The target is Immunity protein 10 from Stenotrophomonas, or possibly one domain of it. The site is a stretch of beta strands carrying several hydrophobic side chains, with acidic residues in the strands and nearby loops. The binder is a nanobody of 120 residues.

Target sequence: MYTFNASVVFIEDDSHCLVVGLADGADDPSHYLILQSSRNFDEQDIRLGMDRLHLEIGGALQPCYGGLESVVLREVSLELLISGEARKKLGIDGAIEVVLTDVSCRARLDVALAQMCAANGVPFVAERK

Starting nanobody: EVQLVESGGGLVQAGGSLRLSCAASGFIYSTDTWTWYRQAPGKEREWVAAIYFNVLKLYADSVKGRFTISRDNSKNTVYLQMNSLKPEDTAVYYCNVKRGLAPPGGDEYWGQGTQVTVSS

Numbering runs sequentially along each chain, without an antibody scheme. Initially, the binder's CDR1 loop lies near target D14 and H16, CDR2 covers target F10 and the A26 to P29 loop, and CDR3 reaches target Q36 and H54. All structures and binding outcomes here are computed rather than measured. Each variant is compared with the parent sequence, the best binder so far.

True or false: V to N at position 55, with R to K at position 99, strengthens predicted binding.

Result: False; predicted binding gets much weaker. In the parent sequence, V55 rests on target F10 and R99 on target H16. The variant cannot be placed reliably, so its contacts are unknown. Polar asparagine may suit the aromatic F10 poorly, but either mutation could be responsible.

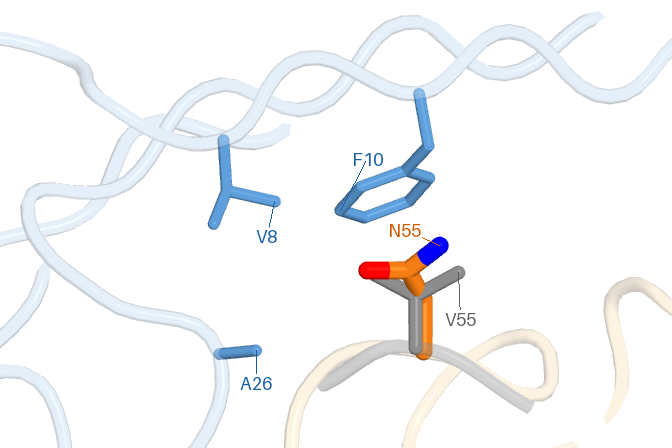
V to N at position 55, with the old side chain gray, the new one orange, and target V8, F10 and A26 blue. These views use one predicted model apiece and draw its polar contacts as dashes; the discussion ignores those that don't recur across predictions.

Imagine a variant with K to R at position 57 and G to S at position 105. How would its affinity compare?

Result: Higher predicted affinity, and both mutations are carried forward. Binder R57 keeps the backbone hydrogen bonds to target A26 and D28 and adds a salt bridge to D27. Binder S105 makes a backbone hydrogen bond to target D45, which glycine only grazed. Either could supply the gain.

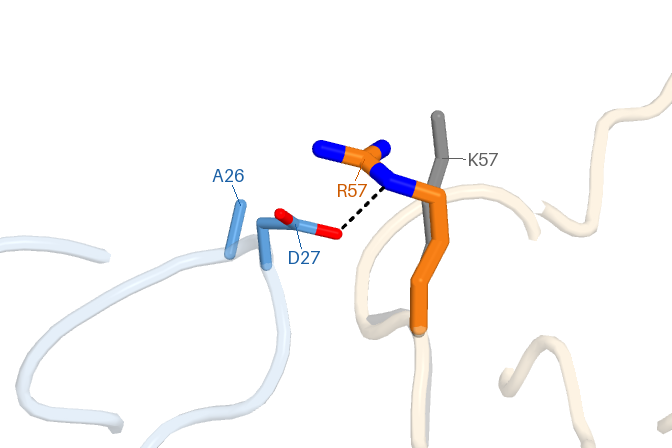
K to R at position 57, beside target A26 and D27.

Has binding improved in a variant with F to I at position 53 and L to H at position 101?

Result: No, predicted binding has declined. Binder positions 52 and 53 both lose touch with target I34, although I53 reaches target E12 and H101 adds a hydrogen bond to target E56. The lost hydrophobic packing may outweigh these additions.

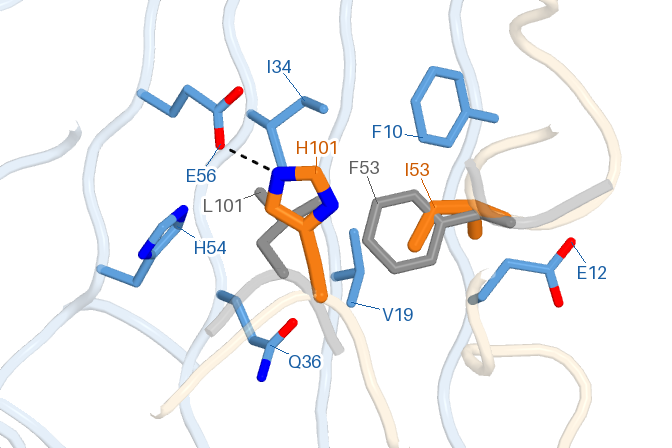
F to I at position 53 and L to H at position 101, with target F10, V19, I34 and E56.

Is binding gained or reduced with Y to R at position 52?

Result: Gained, according to the prediction, and R52 joins the parent sequence. The tyrosine lay against target I34, whereas arginine forms a salt bridge with target E56. Charge pairing is the likely benefit, though the binder also shifts, bringing its F53 against target Q36 and loosening some CDR1 contacts.

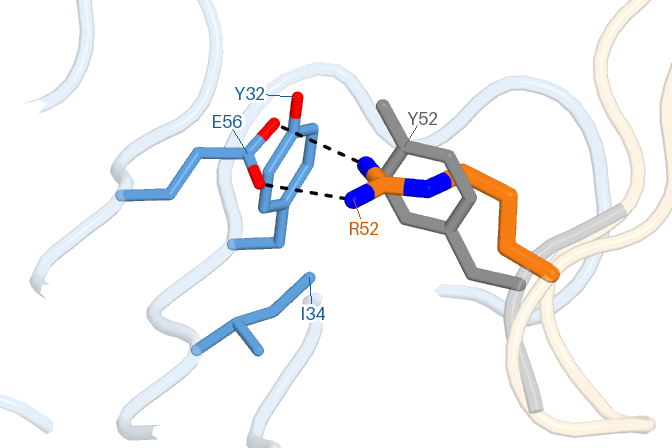
Y to R at position 52, near target Y32, I34 and E56.

Does Y to H at position 29 improve binding?

Result: No, it is predicted to be roughly neutral. The new ring still leans on target H16 but lacks the tyrosine's hydrogen bond to it, suggesting that this bond contributes little.

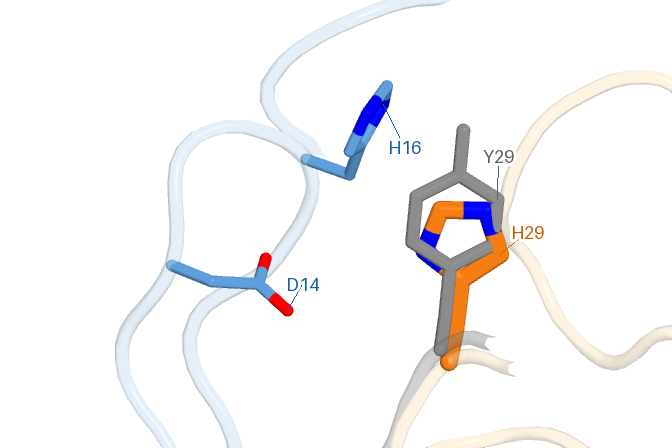
Y to H at position 29, beside target D14 and H16.

Would L to I at position 101 leave the nanobody binding any differently?

Result: No, essentially no differently in the prediction. Isoleucine stays against target H54 and trades contact with Q36 for a backbone hydrogen bond to target Y65. These similarly sized hydrophobic residues seem interchangeable here.

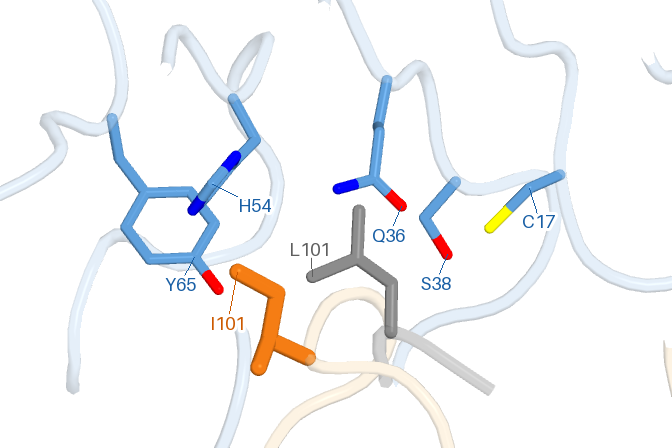
L to I at position 101, among target Q36, H54 and Y65.

True or false: Y to F at position 59 strengthens predicted binding.

Result: False; predicted binding is essentially unchanged. Phenylalanine preserves both the packing and the backbone hydrogen bond with target D28, so the tyrosine hydroxyl appears dispensable.

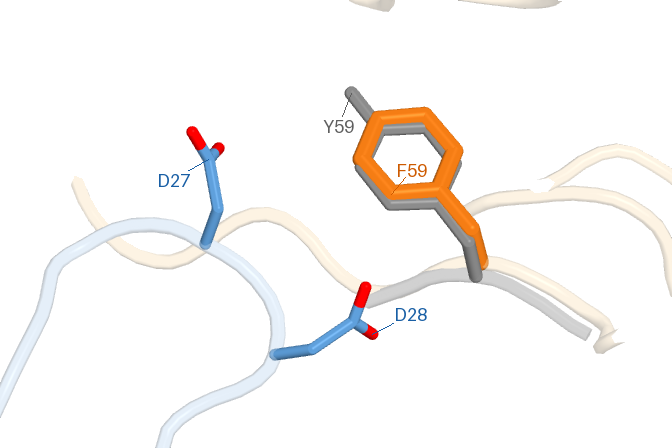
Y to F at position 59, beside target D27 and D28.

Suppose the binder instead has Y to V at position 59 and P to L at position 103. How would its affinity compare?

Result: Lower predicted affinity than the parent sequence. Valine retains the backbone bond to target D28 but no longer rests against it. In CDR3, leucine meets target F41 and D45, where proline met N40. Losing either the aromatic ring or proline's rigidity could be the cost.

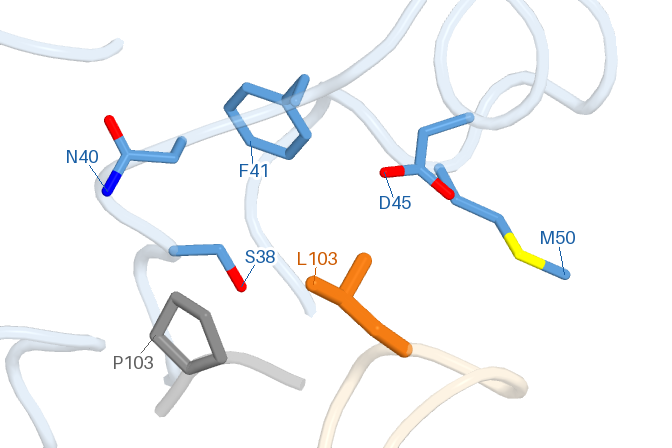
P to L at position 103, with the old binder laid onto the new pose, near target N40, F41 and D45.

Compared with the parent sequence, has binding improved with F to Q at position 53 and L to F at position 56?

Result: No, predicted binding has declined sharply. Binder F53 normally covers target F10, V19, I34 and Q36, while binder L56 also touches F10. No trustworthy arrangement emerges for the variant. A polar group on this largely hydrophobic patch, crowding from the new ring, or both might explain it.

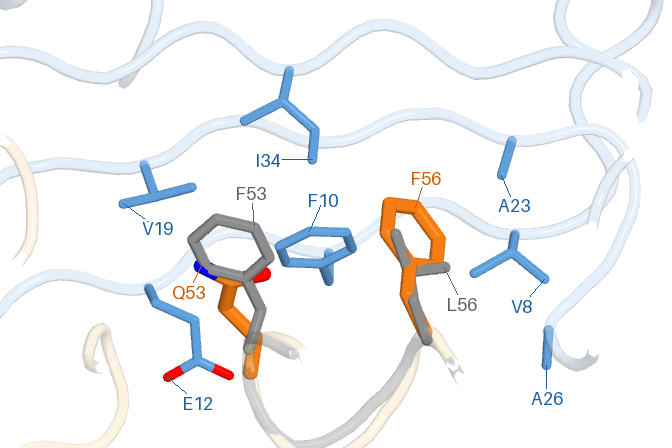
F to Q at position 53 and L to F at position 56, around target F10, V19 and I34.

Is binding gained or reduced when Y to H at position 29 is combined with L to I at position 101?

Result: Neither; computed binding is about unchanged. Binder H29 touches target H16 without a hydrogen bond, and I101 leaves target Q36 and H54, only brushing S38. Both positions appear forgiving.

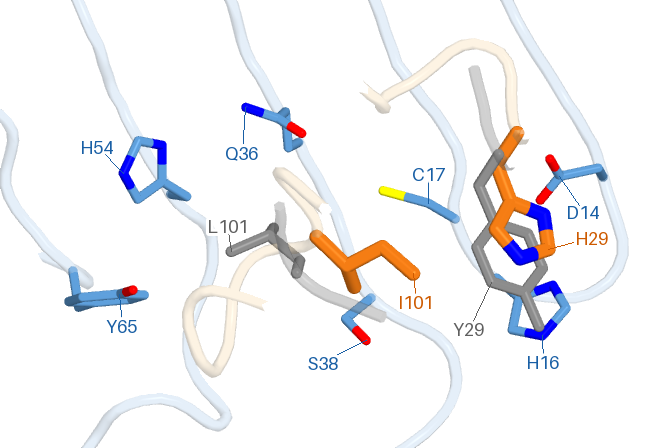
Y to H at position 29 and L to I at position 101, with target H16, Q36, S38 and H54.

Does R to W at position 57 improve binding?

Result: No, it makes predicted binding much worse. The backbone bonds to target A26 and D28 survive, and tryptophan settles against A26, but the salt bridge to target D27 disappears. A bulky, neutral ring seems a poor match for this acidic loop.

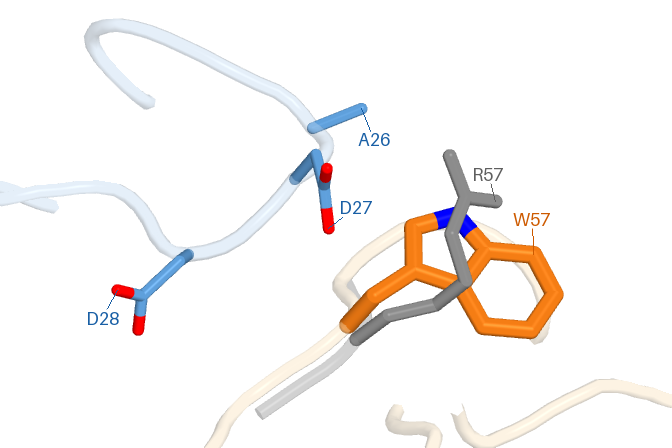
R to W at position 57, beside target A26, D27 and D28.

Would L to H at position 101, with S to M at position 105, change how strongly the nanobody binds?

Result: No, modelled binding is about the same. Histidine keeps the contacts with target Q36 and H54 and adds C17. Methionine reaches target D45, whereas serine has no stable partner in the current parent sequence. The extra contacts bring no evident benefit.

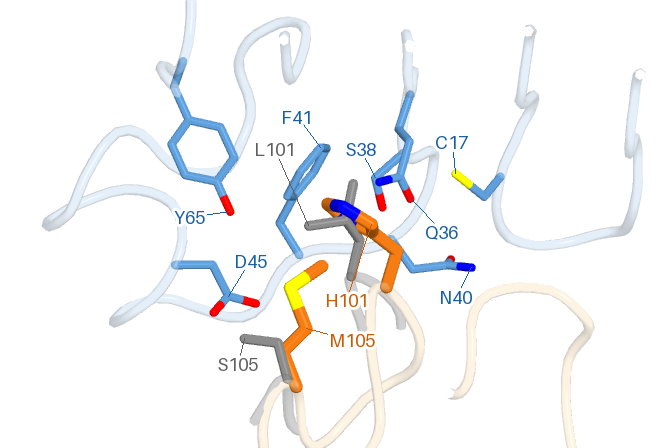
L to H at position 101 and S to M at position 105, with target C17, Q36 and D45.

True or false: R to S at position 57 strengthens predicted binding.

Result: False; predicted binding gets weaker. Again the backbone bonds remain and the salt bridge to target D27 is lost. Since both a small and a large neutral residue fall short, the positive charge probably matters.

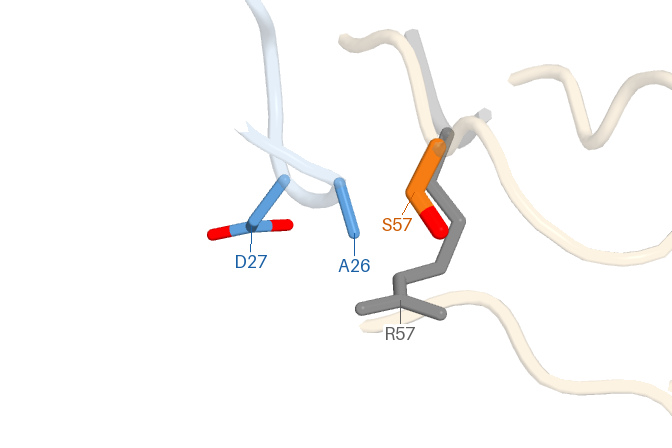
R to S at position 57, beside target A26 and D27.

Imagine a variant differing only by V to Y at position 55. How would its affinity compare?

Result: Far lower predicted affinity. Tyrosine still touches target F10 and even adds a hydrogen bond to E12, but the binder shifts and CDR3 loses contact with target H16 and N40. The ring may be too large to fit without disturbing the wider interface.

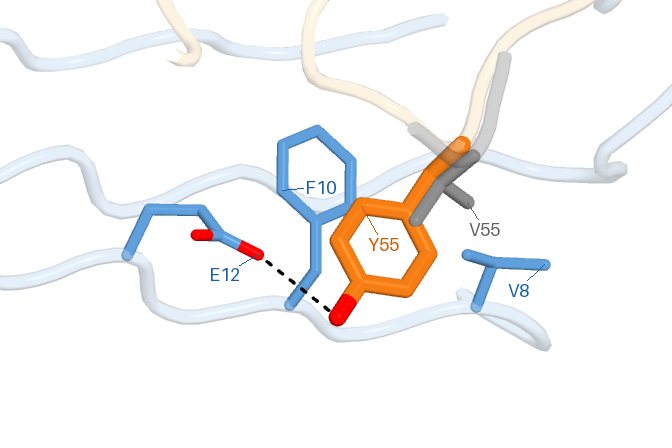
V to Y at position 55, near target V8, F10 and E12.

Has binding improved in a variant with L to F at position 58 and L to I at position 101?

Result: Yes, predicted binding has improved, and both mutations are kept. Binder L58 only skimmed target D28 and P29, while F58 sits against target P29 and Y32, natural partners for an aromatic ring. Binder I101 touches target Q36 and H54, as leucine did. Because that mutation alone was neutral on the same parent sequence, F58 probably supplies the gain.

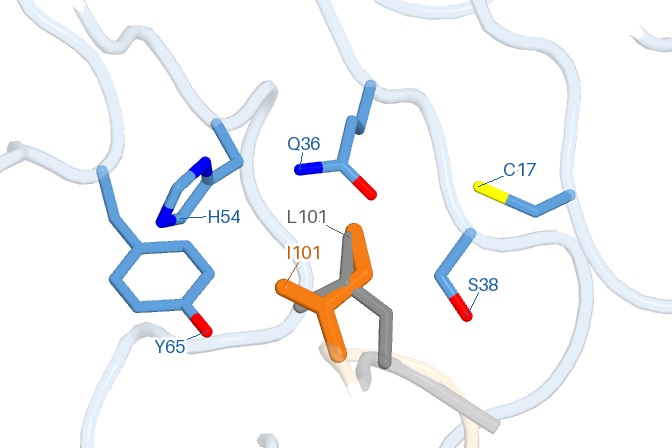
L to I at position 101, with target C17, Q36 and H54.

Is binding gained or reduced with Y to E at position 29 and S to G at position 30?

Result: Reduced, in the prediction. Glutamate forms hydrogen bonds with target S15 and H16 but brings its negative charge close to D14. Glycine gives up most of serine's contact with target E12. Repulsion, lost packing or a floppier loop could each contribute.

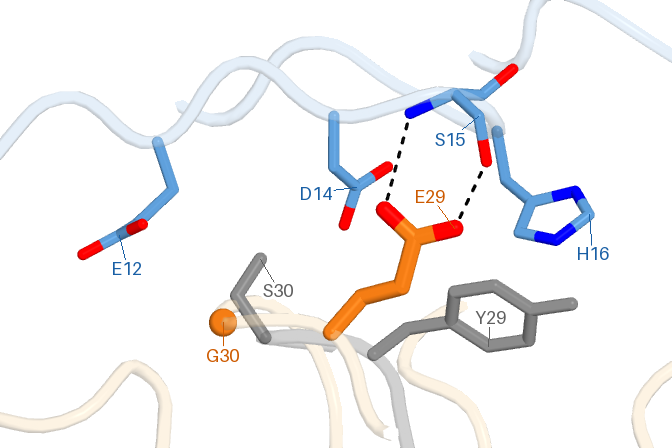
Y to E at position 29 and S to G at position 30, near target E12, D14, S15 and H16.

The best design overall carries R52, R57, F58, I101 and S105. It is predicted to bind far better than the starting nanobody, with a confidently modelled interface.

Final sequence: EVQLVESGGGLVQAGGSLRLSCAASGFIYSTDTWTWYRQAPGKEREWVAAIRFNVLRFYADSVKGRFTISRDNSKNTVYLQMNSLKPEDTAVYYCNVKRGIAPPSGDEYWGQGTQVTVSS

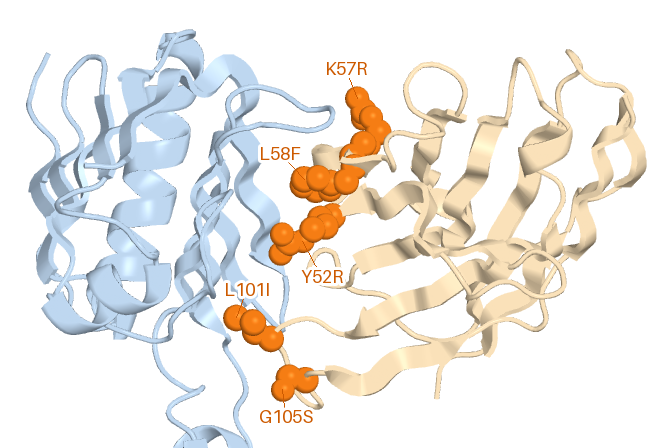
The whole final complex, with the target pale blue, the binder pale orange and side chains that differ from the start as orange spheres.

For this target, the predictions favor an interface carried by CDR2. Arginines at binder positions 52 and 57 pair with target E56 and D27, while the backbone at 57 holds target A26 and D28. Binder F53, V55 and L56 form a hydrophobic cluster over target F10, and an aromatic ring at 58 covers target P29 and Y32. There is more freedom elsewhere in the binder: tyrosine or phenylalanine serves at 59, tyrosine or histidine at 29, and leucine or isoleucine at 101.

The clearest things to avoid are a neutral residue at binder position 57 and a bulky ring at 55. Paired mutations also caution, less certainly, against replacing F53, making 55 polar, enlarging 56, removing the ring at 59 or placing an acid beside target D14.